Student: How does a binder grip a largely helical surface where greasy side chains sit among acids and other polar groups? That is the problem at this site on a MIP18 family-like domain-containing protein from the Bacteroidota/Chlorobiota group.

The target sequence is: MAKIDQLNETEQDILEIIKTVPDPEVSVNIVDLGLIYEVDHNEEDKQIHVIMTLSARGCPVGDTILQHVQTVVSNMYPGFHVDVDLVWEPQWTPELITEDGRAQLDGGF

The starting nanobody, numbered sequentially along its chain, is: EVQLVESGGRLVRTGGSLRLSCAASGFTFNDVVMGWFRQAPGKEREVVAAILVSSGITWHADFVKGRFTISRDNAKNTVYLQMNSLKPEDTAVYYCAAEDLGRLPDGYDYWGQGTQVTVSS

In silico complex, binder last:
């Protein structure tokens, strides 16, 4: 399992694919919101595992976001079994928002 | 509205090469996954290759690795499939398909009409 700062080249590609998924309420992608904790790619087993969180429990768009991640990764890696797991530890905080994410939020999107 | 138009399918000999094109219109050529699929008579449609248009990240099926290459030209809103070392088993109708990532996707939403590739022995 590779944390986001320890990704291999394929896992970095997967993270870039996930970056196409916006949070529909704020229109900033979920990678720049700091919601993706881990990406793991196993070529031998044909498995991709994404560990992510949401900003709050009971988020009404949460299932939509998880399904969106599942679909975009599956479409780019159609021979792979893709698991997207929602976790609540470590707890998300706004400090996880990237500089690019912060700039978009501050720019009045 | 989104339209995908494939071209370039023809009869070629075994060992030959062919380039397919897919011209896309009706959406921003930015947050889109595009793919090439093929379907031989009596067989299920299968994915050949995919590309994330914004970044150029690609994926190719194992049965075409080393022989086929997906690519893009964003200025022309076009995706290509370069097919080298063609074999008779590559004979199929080839389809271009697209998924608009700016919406909640449920698979490839848009499909071309297909272009026939026939590889003779």
């Amino acid at each position: 399992m590779a944390k986001i700062d320890q990704l291999n080249e394929t896992e970095q590609d997967i993270l870039e694919i996930i970056k196409t998924v916006p949070d529909p309420e704020v229109s900033v992608n979920i990678v720049d919101l700091g919601l993706i904790y881990e990406v793991d790619h196993n070529e031998e087993d044909k498995q991709i595992h994404v560990i992510m969180t949401l900003s709050a429990r009971g988020c009404p768009v949460g299932d939509t976001i998880l399904q969106h991640v599942q679909t975009v990764v599956s479409n780019m890696y159609p021979g792979f079994h893709v698991d997207v797991d929602l976790v609540w530890e470590p707890q998300w905080t706004p400090e996880l928002i990237t500089e690019d994410g912060r700039a978009q939020l501050d720019g009045g999107f | 509205e989104v339209q995908l138009v494939e071209s370039g399918g023809r009869l070629v000999r075994t060992g030959g090469s062919l380039r397919l094109s897919c011209a896309a219109s009706g959406f921003t050529f930015n947050d889109v996954v595009m793919g090439w699929f093929r379907q031989a008579p009596g067989k299920e449609r299968e994915v050949v290759a995919a590309i994330l248009v914004s970044s150029g990240i690609t994926w190719h099926a194992d049965f075409v690795k080393g022989r086929f290459t997906i690519s893009r030209d964003n200025a022309k809103n076009t995706v290509y499939l370069q097919m080298n070392s063609l074999k008779p088993e590559d004979t199929a109708v080839y389809y271009c398909a697209a998924e608009d990532l700016g919406r909640l996707p449920d698979g490839y939403d848009y499909w071309g009409q297909g272009t026939q590739v026939t590889v003779s022995s």

Tutor: Nothing here comes from an assay; every structure and every effect on binding is a model's prediction.

Student: In the binder's CDR3 loop, Y108 rests against target N75 and hydrogen-bonds to its backbone. Does Y108W weaken binding?

Tutor: No, predicted binding looks unaffected. Tryptophan only grazes N75, and binder A50 loses contact with target M76. The tyrosine's hydrogen bond seems dispensable, but without a gain, the start remains the current lead.

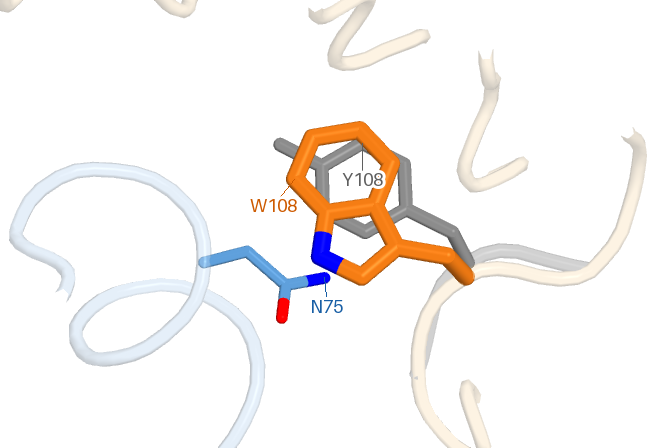
Y108W beside target N75, with the old side chain gray, the new one orange and the target's residues blue. The close-ups each come from a single predicted structure, whose polar contacts are dashed; a bond that most other predictions lack is treated as absent in the text.

Student: L52 in CDR2 lies against target I17, T20 and M76. Can you tell me whether L52K improves or worsens binding?

Tutor: It is predicted to worsen it greatly. The variant has no reliable docked position, probably because this largely nonpolar patch cannot compensate for stripping water from a charged lysine.

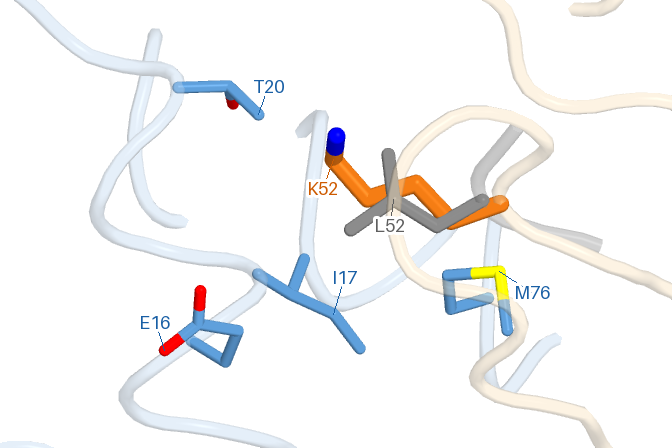
L52K with target E16, I17, T20 and M76.

Student: G107 in CDR3 only brushes target T71 and N75. Does G107T improve complementarity?

Tutor: No, computed binding is unchanged. Threonine brushes the same pair, so its extra atoms apparently find little to grip.

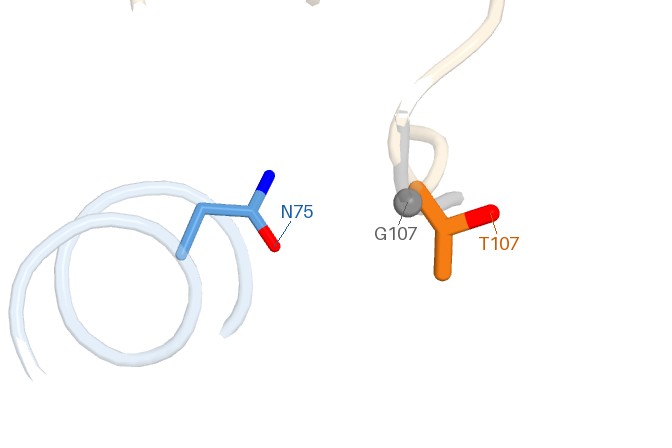
G107T near target N75.

Student: T58 in CDR2 hardly reaches target M76. After T58V, does the nanobody bind more or less avidly?

Tutor: Apparently neither, in the model. Valine has a similar shape and the same faint contact, suggesting that the hydroxyl matters little.

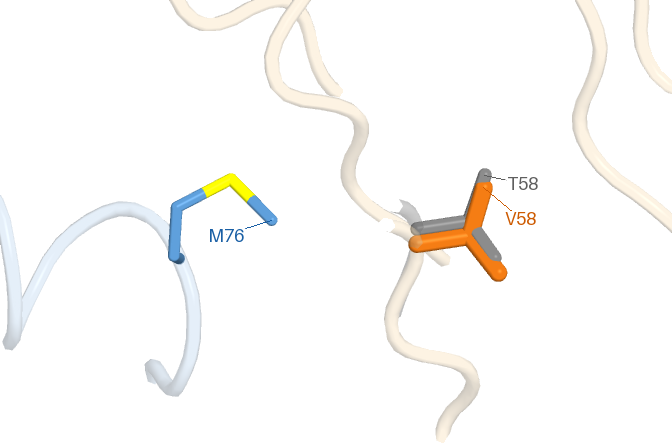
T58V near target M76.

Student: P105 in CDR3 sits against target H68 and T71. Does P105S weaken binding?

Tutor: No, the prediction is about level. Serine merely skims target T71 and N75. Binder Y108 loses its hold on N75 while binder E99 gains packing there, so the changes may offset each other.

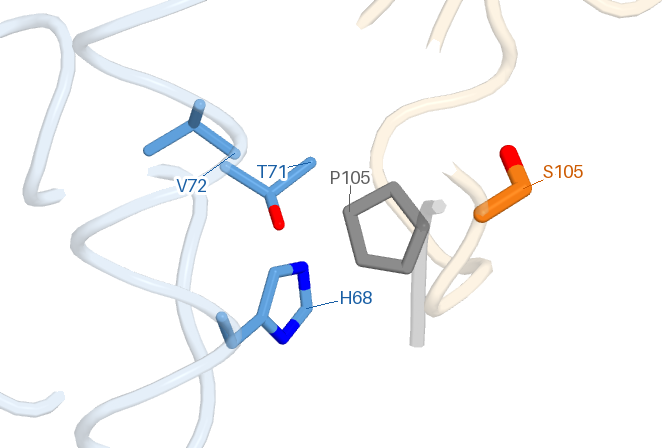
P105S with target H68, T71 and V72.

Student: Its neighbor L104 leans on target T64 and H68. Does L104Q improve or worsen binding?

Tutor: Neither; it looks neutral in the model. Glutamine makes no lasting target contact, which suggests that the leucine's packing contributes little.

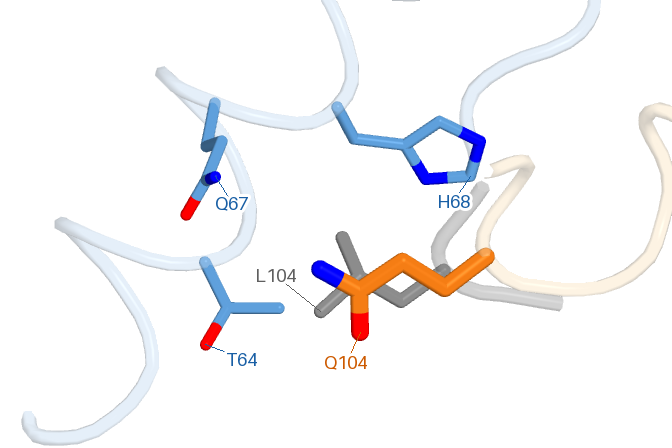
L104Q with target T64, Q67 and H68.

Student: S55 in CDR2 just reaches target E16. Does S55D make the surfaces a better match?

Tutor: No, predicted binding worsens, and the binder's placement becomes uncertain. Repulsion between the new carboxylate and E16 is a plausible cause.

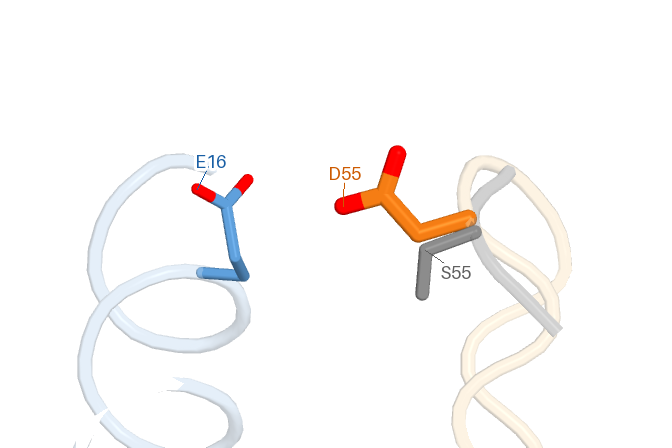
S55D beside target E16.

Student: A50 in CDR2 touches target M76. After A50G, is binding tighter or looser?

Tutor: Looser, the model suggests, with no dependable arrangement of the complex. Glycine removes the methyl group that meets M76 and may also make the backbone too flexible.

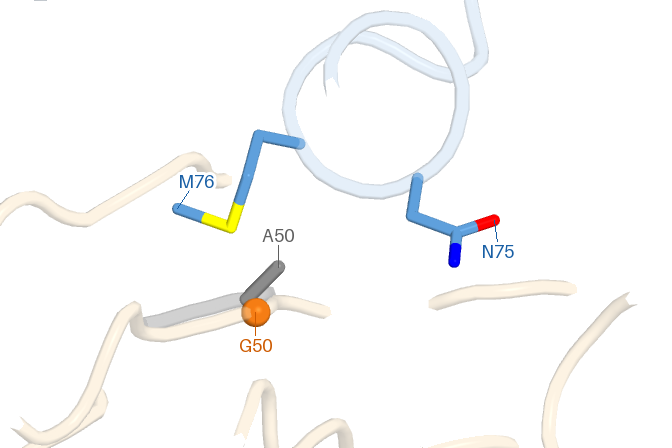
A50G with target N75 and M76.

Student: E99 in CDR3 hydrogen-bonds to target N75. Does E99F weaken binding?

Tutor: No, it is predicted to strengthen it. Phenylalanine lies across target T71, V72 and N75, although binder L104 lets go of target T64, and binder P105 of target H68. Covering this helix with a ring seems worth more than the acid's hydrogen bond. This variant becomes the current lead.

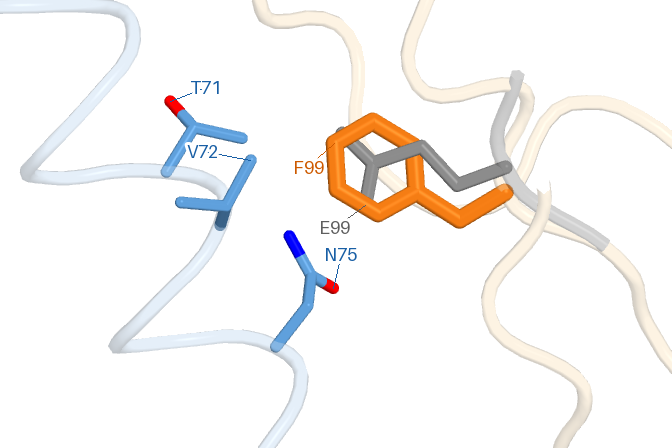
E99F with target T71, V72 and N75.

Student: In that lead, I57 in CDR2 rests on target D13, E16 and I17. Can you tell me whether I57E helps or hurts?

Tutor: It hurts predicted binding severely, and no trustworthy pose emerges. Losing isoleucine's fit is a likely cause, perhaps compounded by placing an acid beside two others.

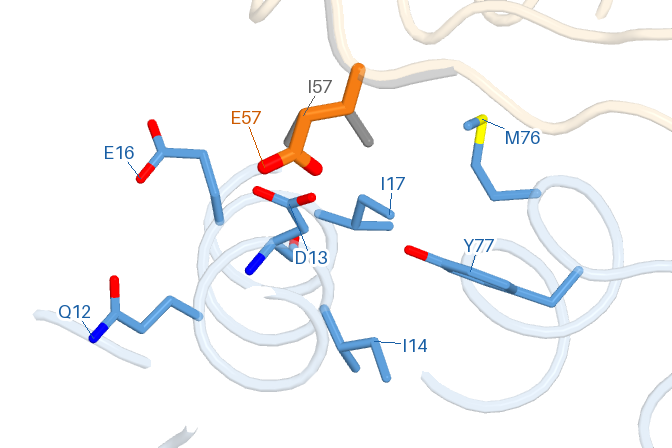
I57E laid onto the earlier design's pose, with target residues including D13, E16 and I17.

Student: V33 in CDR1 contacts target M76. Does V33F improve complementarity?

Tutor: No, modelled binding is far worse. The ring reaches target I17, V72 and M76, while binder L101 loses target V72. It touches more residues but may crowd the interface.

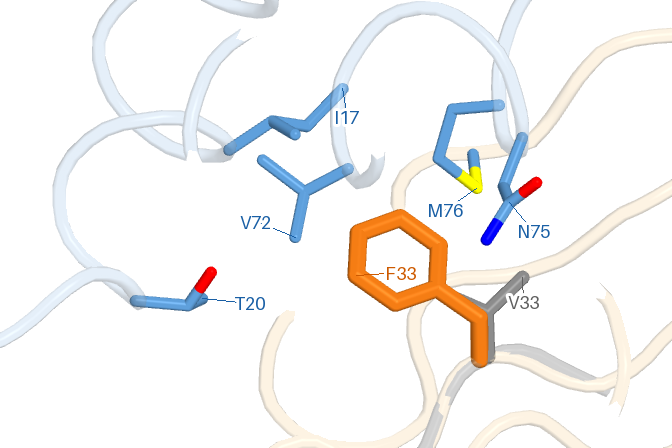
V33F among target I17, T20, V72, N75 and M76.

Student: Back at I57, against target D13, E16 and I17, does I57M make binding more or less avid?

Tutor: Much less avid, by the prediction, and the complex cannot be placed with confidence. Methionine is uncharged, so repulsion cannot explain both mutations here. Isoleucine's compact, branched shape probably matters.

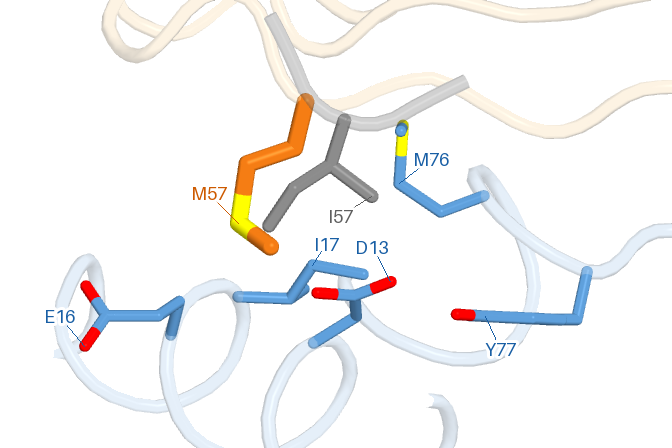
I57M with target D13, E16, I17, M76 and Y77.

Student: The current lead still has V33 against target M76. Does V33I weaken binding?

Tutor: No, it strengthens it in the model, and joins E99F in the current lead. Isoleucine keeps the M76 contact, and binder L101 loses target V72, just as with V33F, so the contacts don't explain the gain. Perhaps one extra carbon fits where a ring is too large.

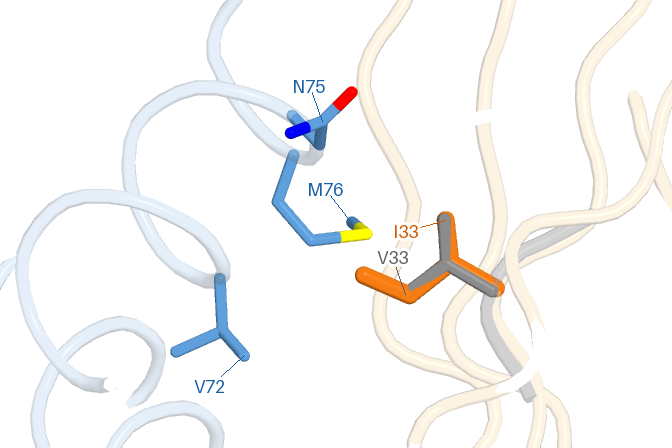
V33I with target V72, N75 and M76.

Student: P105 now only grazes target T71. Does P105G improve or worsen binding?

Tutor: It improves predicted binding and is carried into the current lead. The glycine backbone hydrogen-bonds to T71. Binder L101 gains a backbone hydrogen bond to target H68 and regains target V72, while binder L104 meets target Q67. Glycine may let the loop settle in a way that neither proline nor serine allows, though the serine variant has a different background.

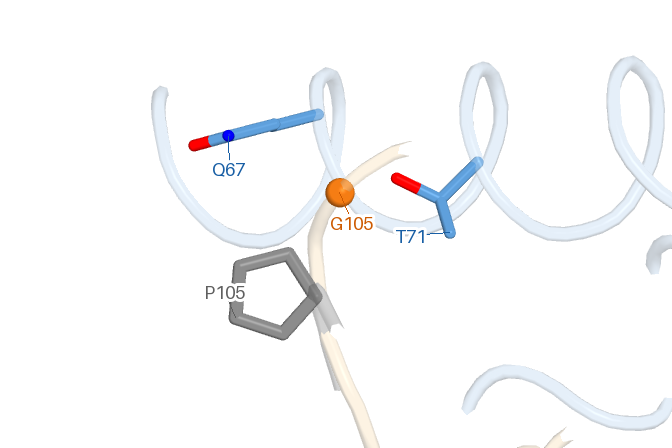
P105G with target Q67 and T71.

Student: F99 in this lead covers target T71 and N75. Does F99Q improve the fit?

Tutor: No, computed binding worsens. Glutamine scarcely reaches N75. Binder L101 loses target V72 and binder Y108 loses its packing on N75, although binder L52 gains target M76. With both glutamate and glutamine trailing phenylalanine, the ring's benefit probably goes beyond removing a charge.

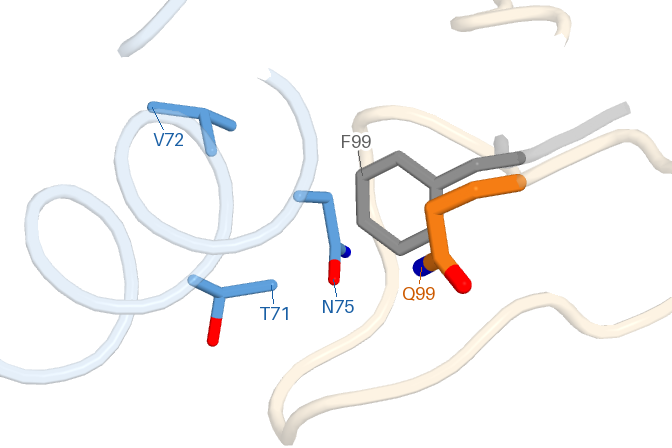
F99Q with target T71, V72 and N75.

Student: L101 in CDR3 nestles against target T20 and V72, with a backbone hydrogen bond to target H68. After L101W, does the nanobody bind more or less avidly?

Tutor: Far less avidly, the model indicates. Tryptophan lies against T20 and H68 but misses V72. Binder I33 and F99 both lose target N75, and binder L104 loses target Q67, as though the bulky ring props the surfaces apart.

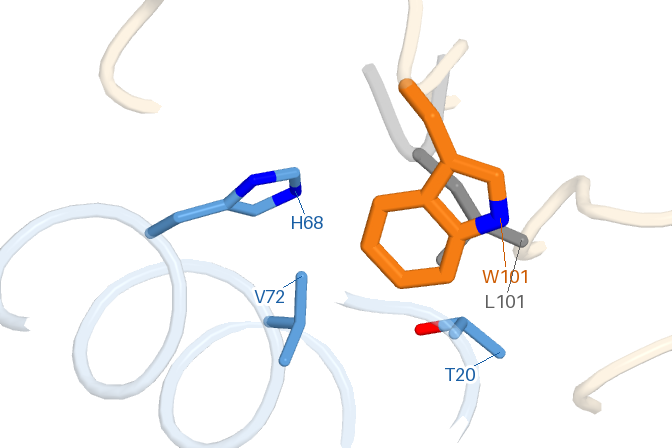
L101W with target T20, H68 and V72.

Student: Which design comes out best overall?

Tutor: The one carrying V33I, E99F and P105G. It is predicted to bind far better than the start, and its interface is modelled with confidence.

Its sequence is: EVQLVESGGRLVRTGGSLRLSCAASGFTFNDVIMGWFRQAPGKEREVVAAILVSSGITWHADFVKGRFTISRDNAKNTVYLQMNSLKPEDTAVYYCAAFDLGRLGDGYDYWGQGTQVTVSS

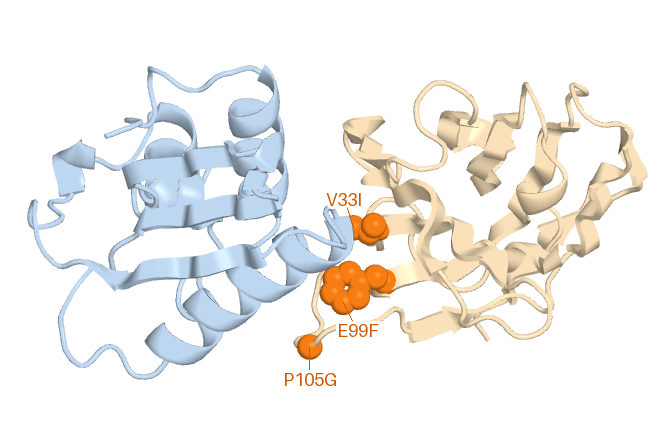
The whole final complex, with the target pale blue, the binder pale orange and the side chains that differ from the start as orange spheres.

Student: So what does this target want from a binder?

Tutor: The predictions favor closely sized nonpolar side chains over target I17, T20, V72 and M76. On the binder, that means isoleucine at 33 and 57, alanine at 50, and leucine at 52 and 101. They also favor phenylalanine at 99 over target T71 and N75, and glycine at 105, whose backbone bonds to T71.

Around that core, binder V47 and W59 meet target P78, and binder D62 and K65 form salt bridges with target K46 and E43 respectively, though no variant tests those contacts. Binder positions 58, 104, 107 and 108 each tolerate the one substitution tried.

The predictions argue against lysine at binder position 52, acids at 55 or 57 near target E16, and glutamate or glutamine at 99. They also disfavor trimming 50 to glycine, putting methionine at 57, or placing large rings at 33 or 101. Within this core, a side chain seems to need the right shape as well as a nonpolar surface.